# An antibody Fv against a bacterial glutaredoxin

The surface this antibody covers is built from helices and loops of a glutaredoxin from a Planctomycetota bacterium. It offers a hydrophobic patch of proline and aromatic rings, a pair of neighboring arginines, and polar loops with exposed backbone.

The target sequence: MRRMSKQQKTPVRMYSIPYCPFCVGAKQMLDELQIQYEDIDISGEPDRRAFTAQILPGHYSAPLILIGDEPIGGYDELRALHGGGELLPRIFEDA

The starting Fv: VH: EVQLVESGGGLVQPGGSLRLSCAASGYTFTSYVMNWVRQAPGKGLEWVGWILTGTGIPTYAADFKRRFTFSLDTSKSTAYLQMNSLRAEDTAVYYCAKMSHNGSDDPEESHVWGQGTLVTVSS VL: DIQMTQSPSSLSASVGDRVTITCSASQDVSQDLNWYQQKPGKAPKVLIYFASYLQSGVPSRFSGSGSGTDFTLTISSLQPEDFATYYCQQDWSDPETFGQGTKVEIK

Structure prediction before any mutation:
């Protein structure tokens, strides 16, 4: 049933800063795709670059996005997954 | 090499309109933020807004929301600033700028400014 | 809006002097604070981003420090080419705002 194709099987988390342009873009993209995600505001972290790098080595910026337990990166990586047709299959397991 | 080249400035009467262009090269245009900043003669820098070039999402400083519109032609790697209902206080050099956000040190995230284009609003 | 106040508005110094410019934000901007150098007739050039990170190609005599509301740009040994106006800018929230500038003149 078409409504069941929107059943999300994989949780998505985003570590974000409210006024970061890339965070705005990523949130809008996820919203338009009807992907539910947990938005974790890291504005209060004393060392935001170190915080993200502990989760994904070499990633020093917001957003930092995880599909399940896998950190995929930020805005560019999200766009690349969607443009390659790989984003929705990872999140929605349609039969 | 990242380059930004503004054009379209000139002399315009109050109430008039101009469209500025910002031609970008040397990086993936649609993956970044384009900022617009202006500087009145002898004055400091004033942020006009930004546009996220991959989605077209704009953000404007409050004073410009109703009179200025950002747009893009991604096939030409070009951002536009449409200015309407111009006033004498809009006289400034207008810059486009690719600005780094969120503390990234990726070379493609580096700050690059164009050389500016002068807009003069005078009777 | 977050107001950025620079101090001093201008200063004169000799080559070799240590120069310190401060920037105060009216609200907490975390580390989202950049420093720019602008020479007459030229576009601004970034020196420091994210409060303390030196932009590639900028001499190491430039440094930035601070977090929250109080930030400092330091030039450890002023050179003749450092004659310019310096601006701080917060990019923590919209509208992004600049300080009023600090003009550094060489004696």
């Amino acid at each position: 049933m078409r409504r069941m194709s929107k059943q999300q099987k994989t949780p998505v988390r985003m570590y974000s800063i409210p006024y970061c342009p890339f965070c705005v873009g990523a949130k809008q993209m996820l919203d338009e795709l009807q992907i539910q995600y947990e938005d974790i505001d890291i504005s209060g972290e004393p060392d935001r670059r170190a915080f993200t790098a502990q989760i994904l080595p070499g990633h020093y910026s917001a957003p930092l996005i995880l599909i399940g337990d896998e950190p995929i990166g930020g805005y560019d990586e999200l766009r690349a997954l969607h443009g390659g047709g790989e984003l929705l299959p990872r999140i929605f397991e349609d039969a | 090499e990242v380059q930004l080249v503004e054009s379209g400035g000139g002399l315009v009467q109050p109430g008039g309109s101009l469209r500025l262009s910002c031609a970008a090269s040397g990086y993936t245009f649609t993956s970044y933020v384009m900022n617009w900043v202006r500087q009145a003669p002898g004055k400091g820098l004033e942020w006009v807004g930004w546009i996220l070039t991959g989605t077209g999402i704009p953000t404007y400083a409050a004073d410009f929301k109703r009179r200025f519109t950002f747009s893009l032609d991604t096939s030409k790697s070009t951002a536009y600033l449409q200015m309407n209902s111009l006033r004498a206080e809009d006289t400034a050099v207008y810059y486009c700028a690719k600005m780094s956000h969120n503390g990234s040190d990726d070379p493609e995230e580096s700050h690059v400014w164009g050389q500016g284009t002068l807009v003069t609003v005078s009777s | 809006d977050i107001q950025m106040t620079q101090s001093p508005s201008s200063l004169s110094a000799s080559v070799g002097d240590r120069v310190t410019i401060t920037c105060s934000a009216s609200q907490d901007v975390s580390q989202d604070l950049n420093w720019y150098q602008q020479k007459p007739g030229k576009a601004p050039k970034v020196l420091i981003y994210f409060a303390s990170y030196l932009q590639s190609g900028v001499p190491s005599r430039f440094s930035g420090s601070g977090s929250g509301t109080d930030f400092t740009l330091t030039i450890s040994s002023l050179q003749p080419e450092d004659f310019a106006t310096y601006y701080c800018q917060q990019d923590w929230s919209d509208p992004e705002t600049f300080g009023q500038g600090t003009k550094v003149e060489i004696k």

Every structure and every effect on binding here is a computational prediction, not a measurement. Numbering runs sequentially along each chain. Antibody residues are marked heavy-chain or light-chain, and each mutant is built on the incumbent, the best design so far.

## CDR-H3, the hydrophobic patch and the arginine pair

We begin with heavy-chain N102->D + G103->S. In this loop the asparagine rests against target C20, and the glycine backbone hydrogen-bonds to target R49. Given these mutations, the mutant is expected to fall far short of the starting design in binding. No reliable placement emerges for it. Perhaps the loop needs a backbone shape that glycine adopts easily, but the two changes cannot be separated.

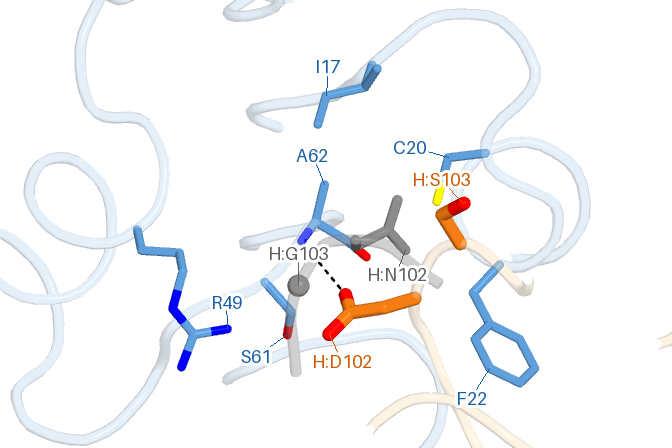
Heavy-chain N102->D + G103->S near target C20 and R49, with old side chains gray, new ones orange and target residues blue. Here and below, any dashes link polar atoms that lie close in one sampled model; the description keeps to bonds found in a majority of the models.

Next comes heavy-chain V33->I + light-chain S30->K. The valine lies against target P21 and F22, and the serine hydrogen-bonds to target R48. The predicted effect on binding is about neutral, so the incumbent stays. Isoleucine keeps both hydrophobic contacts, while lysine only grazes target S43 and R48. Heavy-chain G103 and D105 lose their bonds to target R49, possibly offset by new hydrogen bonds to target A62 and D76.

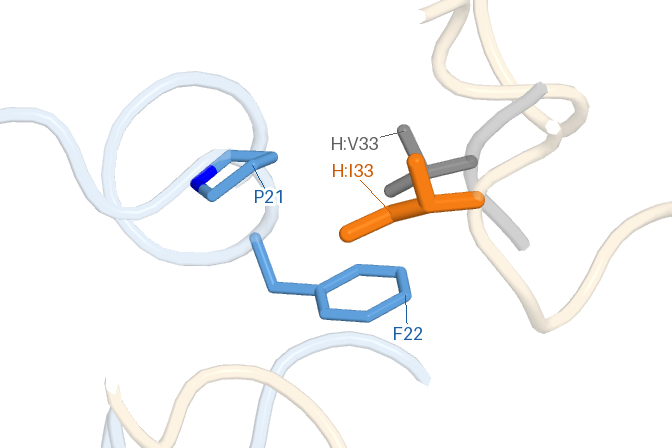
Heavy-chain V33->I beside target P21 and F22.

Consider heavy-chain T30->W + light-chain D32->E + F50->D. The threonine backbone bonds to target R79, the aspartate forms a salt bridge with target R48, and the phenylalanine lies against target R48 and R49. The computed verdict is worsened binding. Tryptophan contacts target R79, glutamate keeps the bridge, and the new aspartate pairs with both R48 and R49, though light-chain S30 loses its hydrogen bond. Exposed salt bridges pay a price for shedding water, so a ring may suit these arginines better.

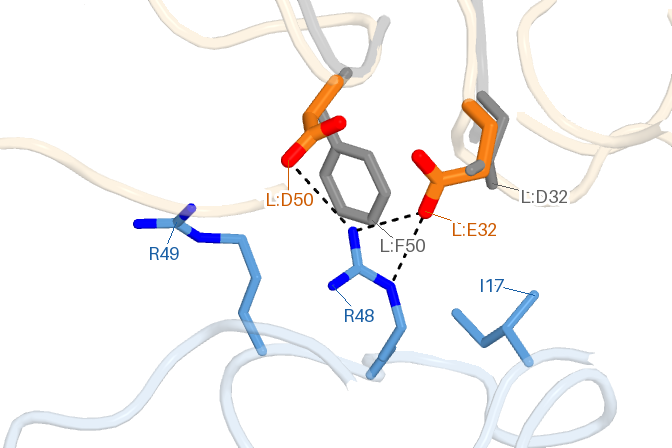
Light-chain F50->D + D32->E with target R48 and R49.

## The heavy-chain loops around target F22 and R49

In heavy-chain L52->F + D105->I + light-chain D94->W, the leucine starts against target F22 and Y75, the heavy-chain aspartate pairs with target R49, and the light-chain aspartate skims target Y19. Introducing these mutations sharply lowers predicted affinity. The modelled complex is too uncertain to explain why, although three bulkier side chains could crowd the interface.

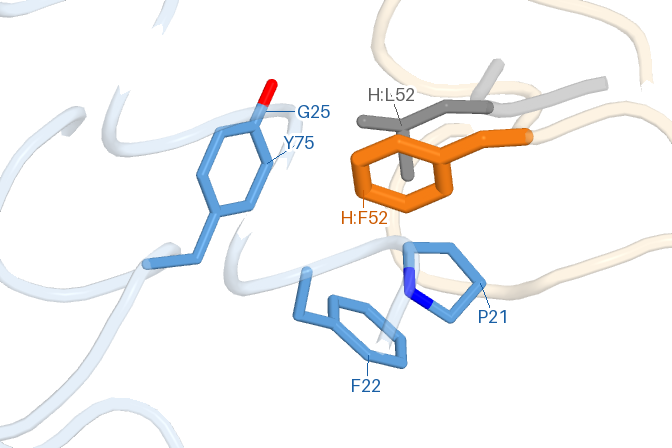
Heavy-chain L52->F among target P21, F22, G25 and Y75.

Heavy-chain V33->F + L52->F + N102->D changes two aliphatic residues that together cover target P21, F22 and Y75, along with the asparagine on target C20. This mutant is expected to bind far more weakly than the incumbent. Its position on the target is unresolved. Plausibly, a patch already full of rings has no room for two more.

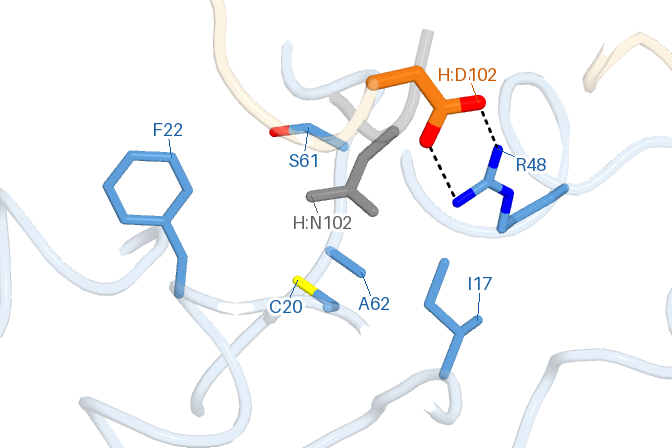
Heavy-chain N102->D near target C20, F22 and S61.

Now take heavy-chain T30->N + G103->F + light-chain Q31->Y. The first two residues bond through their backbones to target R79 and R49 respectively, and the glutamine brushes target P46, D47 and R48. The predicted effect is a large reduction in binding, with no dependable structure. Heavy-chain G103 has now been replaced in two poor mutants, which suggests that a side chain is unwelcome there.

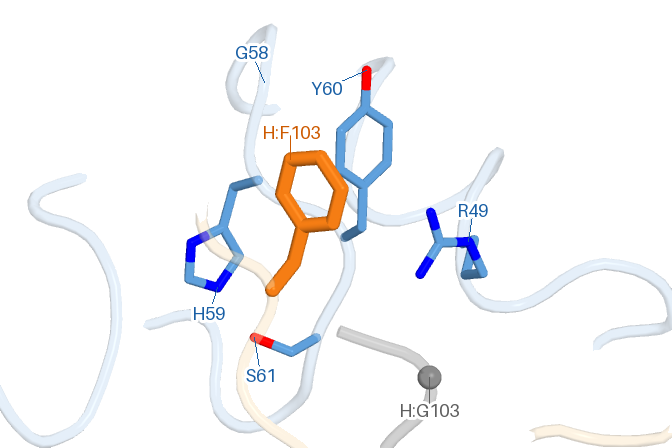
Heavy-chain G103->F, overlaid on the parent's pose, near target R49, Y60 and S61.

Heavy-chain S31->G + L52->F + G54->A alters the leucine on target F22 and Y75, plus two small residues at the fringe of target Y75 and R79. Binding is computed to worsen, and the contacts cannot be assigned. Every mutant with phenylalanine at heavy-chain 52 has lost ground. Leucine probably fits better, though that mutation never appears alone.

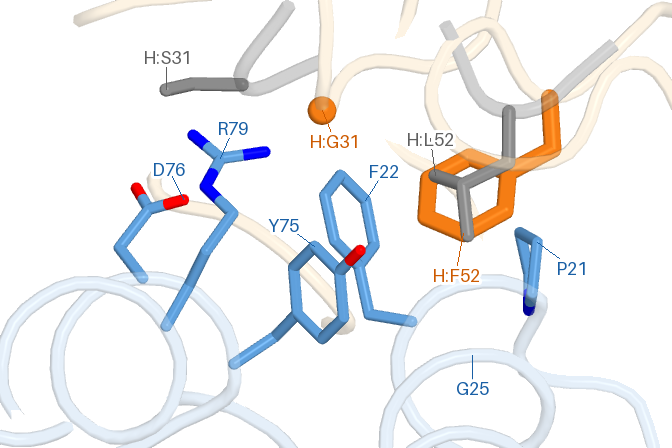
Heavy-chain L52->F + S31->G with target F22, Y75, D76 and R79.

## The light-chain loops and the heavy-chain rim

In heavy-chain T55->S + N102->D + light-chain S30->Y, the threonine just reaches target Y75, the asparagine contacts target C20, and the serine bonds to target R48. Introducing the set raises predicted affinity, and this mutant becomes the incumbent.

Tyrosine settles against target S43, and light-chain Q31 gains a hydrogen bond to the backbone of target P46. The new serine and aspartate make only glancing contacts, and heavy-chain D105 loses its salt bridge. A better fit of CDR-L1 is a reasonable explanation. Notice that heavy-chain N102->D also appears in two failures: a mutation cannot be judged by its company.

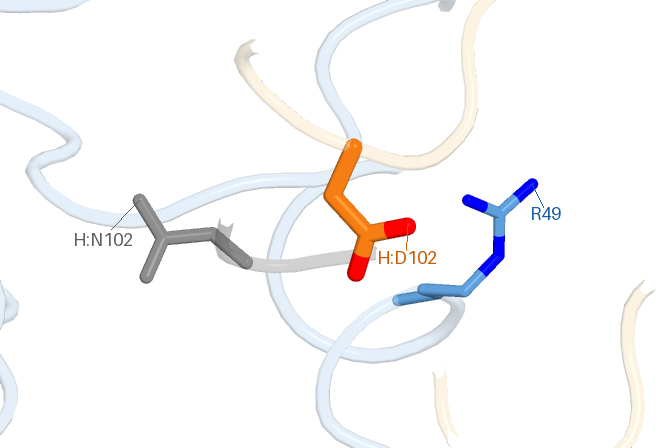
Heavy-chain N102->D near target R49, with the parent overlaid on the mutant's pose.

Heavy-chain G54->F + I57->L + light-chain D32->S replaces a glycine close to target Y75 and R79, an isoleucine on target Q28, and the aspartate paired with target R48. Given these changes, binding is expected to fall far below the incumbent's. No trustworthy arrangement is found. Serine cannot form the salt bridge, and a ring may not fit where glycine sits, so either could be responsible.

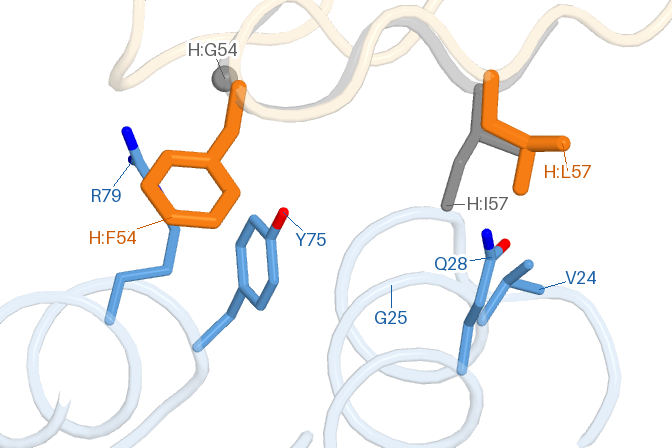
Heavy-chain I57->L + G54->F, overlaid on the parent's pose, near target Q28, Y75 and R79.

With heavy-chain S31->T + light-chain W92->F, we change a serine that skims target F22, D76 and R79 and a tryptophan that covers target I17, P18 and S43. The predicted effect is an improvement, and both mutations are carried forward. Threonine now rests on target D76, phenylalanine retains target I17 and S43, and light-chain D94 closes onto target Y19. The added methyl may fill a gap, while the smaller ring may let CDR-L3 sit closer.

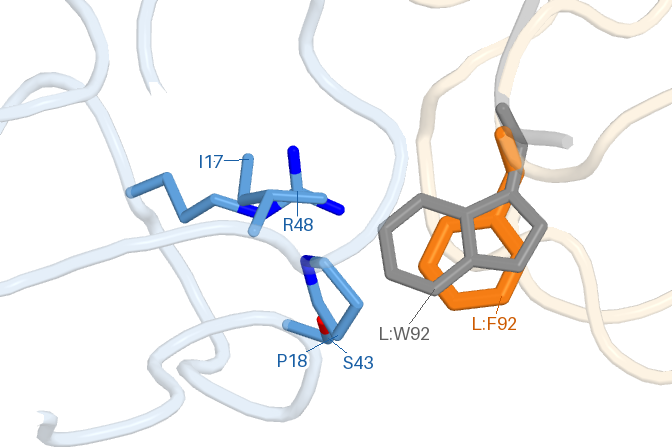
Light-chain W92->F with target I17, P18 and S43.

Heavy-chain T31->S + V33->I + light-chain Q31->L alters that threonine on target D76, the valine on target P21 and F22, and a glutamine now bonded to the backbone of target E45 and P46. The computed verdict is much worse binding, without a clear docking geometry. The serine and isoleucine have each been tolerated before, so suspicion falls on leucine, whose side chain cannot make hydrogen bonds.

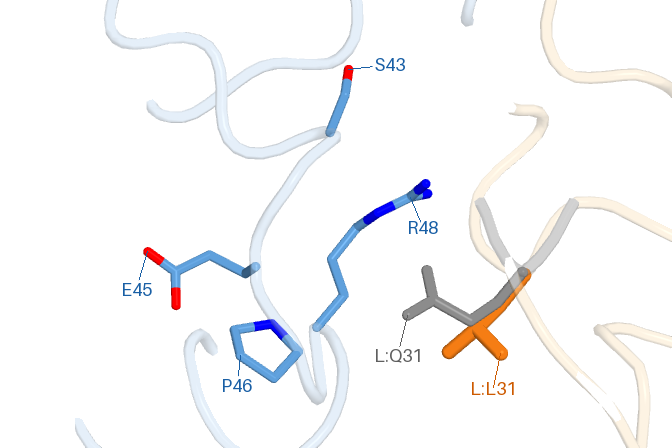
Light-chain Q31->L, overlaid on the parent's pose, beside target E45 and P46.

In heavy-chain P58->T + light-chain Y53->V + D94->Y, the proline has no consistent target contact, the tyrosine both lies against and hydrogen-bonds to target R49, and the aspartate touches target Y19. Introducing these mutations raises modelled affinity, giving a new incumbent.

Light-chain Y94 rests against target Y19 and also hydrogen-bonds to its backbone. Valine keeps contact with target R49 without the hydrogen bond, the threonine finds no lasting partner, and heavy-chain L52 loses a contact with target P21. The new tyrosine, offering both a ring and a hydroxyl, is the likeliest contributor, although it is not tested alone.

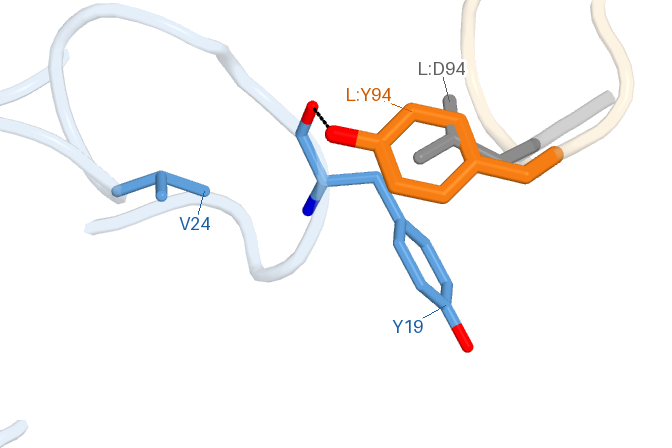
Light-chain D94->Y with target Y19 and V24.

## CDR-H1 beside target F22

Heavy-chain Y32->R + S100->N + light-chain Y30->W changes two residues that lightly touch target F22, and the tyrosine on target S43 and G44. The mutant is expected to fall far short of the incumbent. Yet arginine gains a salt bridge with target D76 and tryptophan keeps both loop contacts, while asparagine makes no stable contact. Heavy-chain H101 shifts from target F22 to P21, which may matter, but the contacts do not readily explain so large a loss.

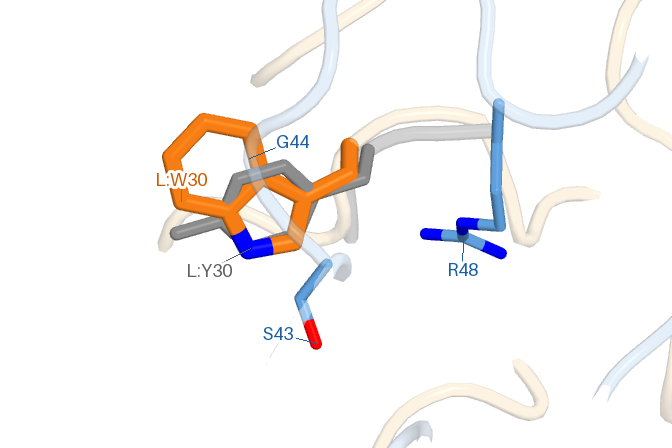
Light-chain Y30->W with target S43, G44 and R48.

In heavy-chain Y32->W + S55->K + I57->D, the tyrosine and serine graze target F22 and Y75 respectively, and the isoleucine leans on target Q28. The predicted effect is a steep reduction in binding, and the complex is poorly defined. Charge in place of a hydrophobic contact could be costly, as could the larger ring.

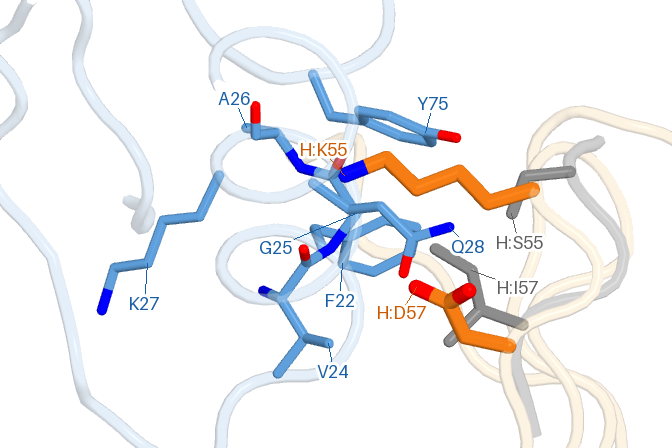
Heavy-chain I57->D + S55->K, overlaid on the parent's pose, near target V24, Q28 and Y75.

Heavy-chain Y32->W + light-chain Y30->M replaces the tyrosine near target F22 and the one on target S43 and G44. Binding is computed to be far worse. Tryptophan still only skims target F22, and methionine holds target G44 alone. Light-chain F92 loses target I17, and heavy-chain H101 again trades target F22 for P21. That shift accompanies both arginine and tryptophan at heavy-chain 32, suggesting that tyrosine there helps position CDR-H3.

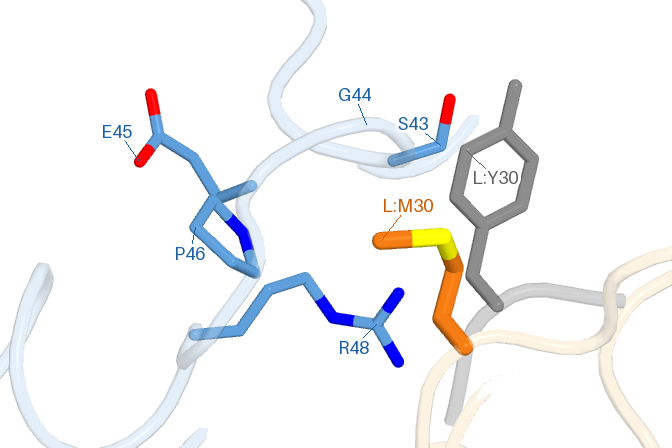
Light-chain Y30->M with target S43, G44 and P46.

## The interface as a whole

The best design carries heavy-chain S31->T + T55->S + P58->T + N102->D and light-chain S30->Y + Y53->V + W92->F + D94->Y. It is predicted to bind far better than the start, and its interface is modelled with confidence.

Its sequence: VH: EVQLVESGGGLVQPGGSLRLSCAASGYTFTTYVMNWVRQAPGKGLEWVGWILTGSGITTYAADFKRRFTFSLDTSKSTAYLQMNSLRAEDTAVYYCAKMSHDGSDDPEESHVWGQGTLVTVSS VL: DIQMTQSPSSLSASVGDRVTITCSASQDVYQDLNWYQQKPGKAPKVLIYFASVLQSGVPSRFSGSGSGTDFTLTISSLQPEDFATYYCQQDFSYPETFGQGTKVEIK

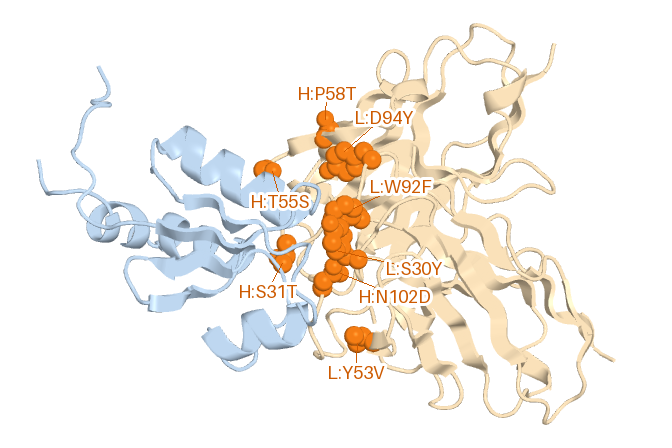
The final complex, with the target pale blue, the binder pale orange and side chains that differ from the start as orange spheres.

On the heavy chain, the predictions favor moderate aliphatic residues at 33 and 52, together with W50, covering target P21, F22, V24 and Y75. Around them, heavy-chain I57 meets target Q28, heavy-chain H101 engages target F22 and D76, and the backbone of heavy-chain T30 bonds to target R79.

On the light chain, they favor an acid at 32 for target R48 and a ring at 50 across the arginine pair. They also favor light-chain Y30 and Q31 along the target loop from S43 to P46, light-chain F92 on target I17, and light-chain Y94 on target Y19.

Because the mutations come in groups, the warnings are inferences. The predictions discourage phenylalanine at heavy-chain 52, replacing heavy-chain Y32, G54 or G103, and removing the polar bonds of light-chain Q31 and D32. Extra salt bridges are no guarantee of progress: this surface appears to prefer side chains that fit closely and hydrogen bonds to its exposed backbone.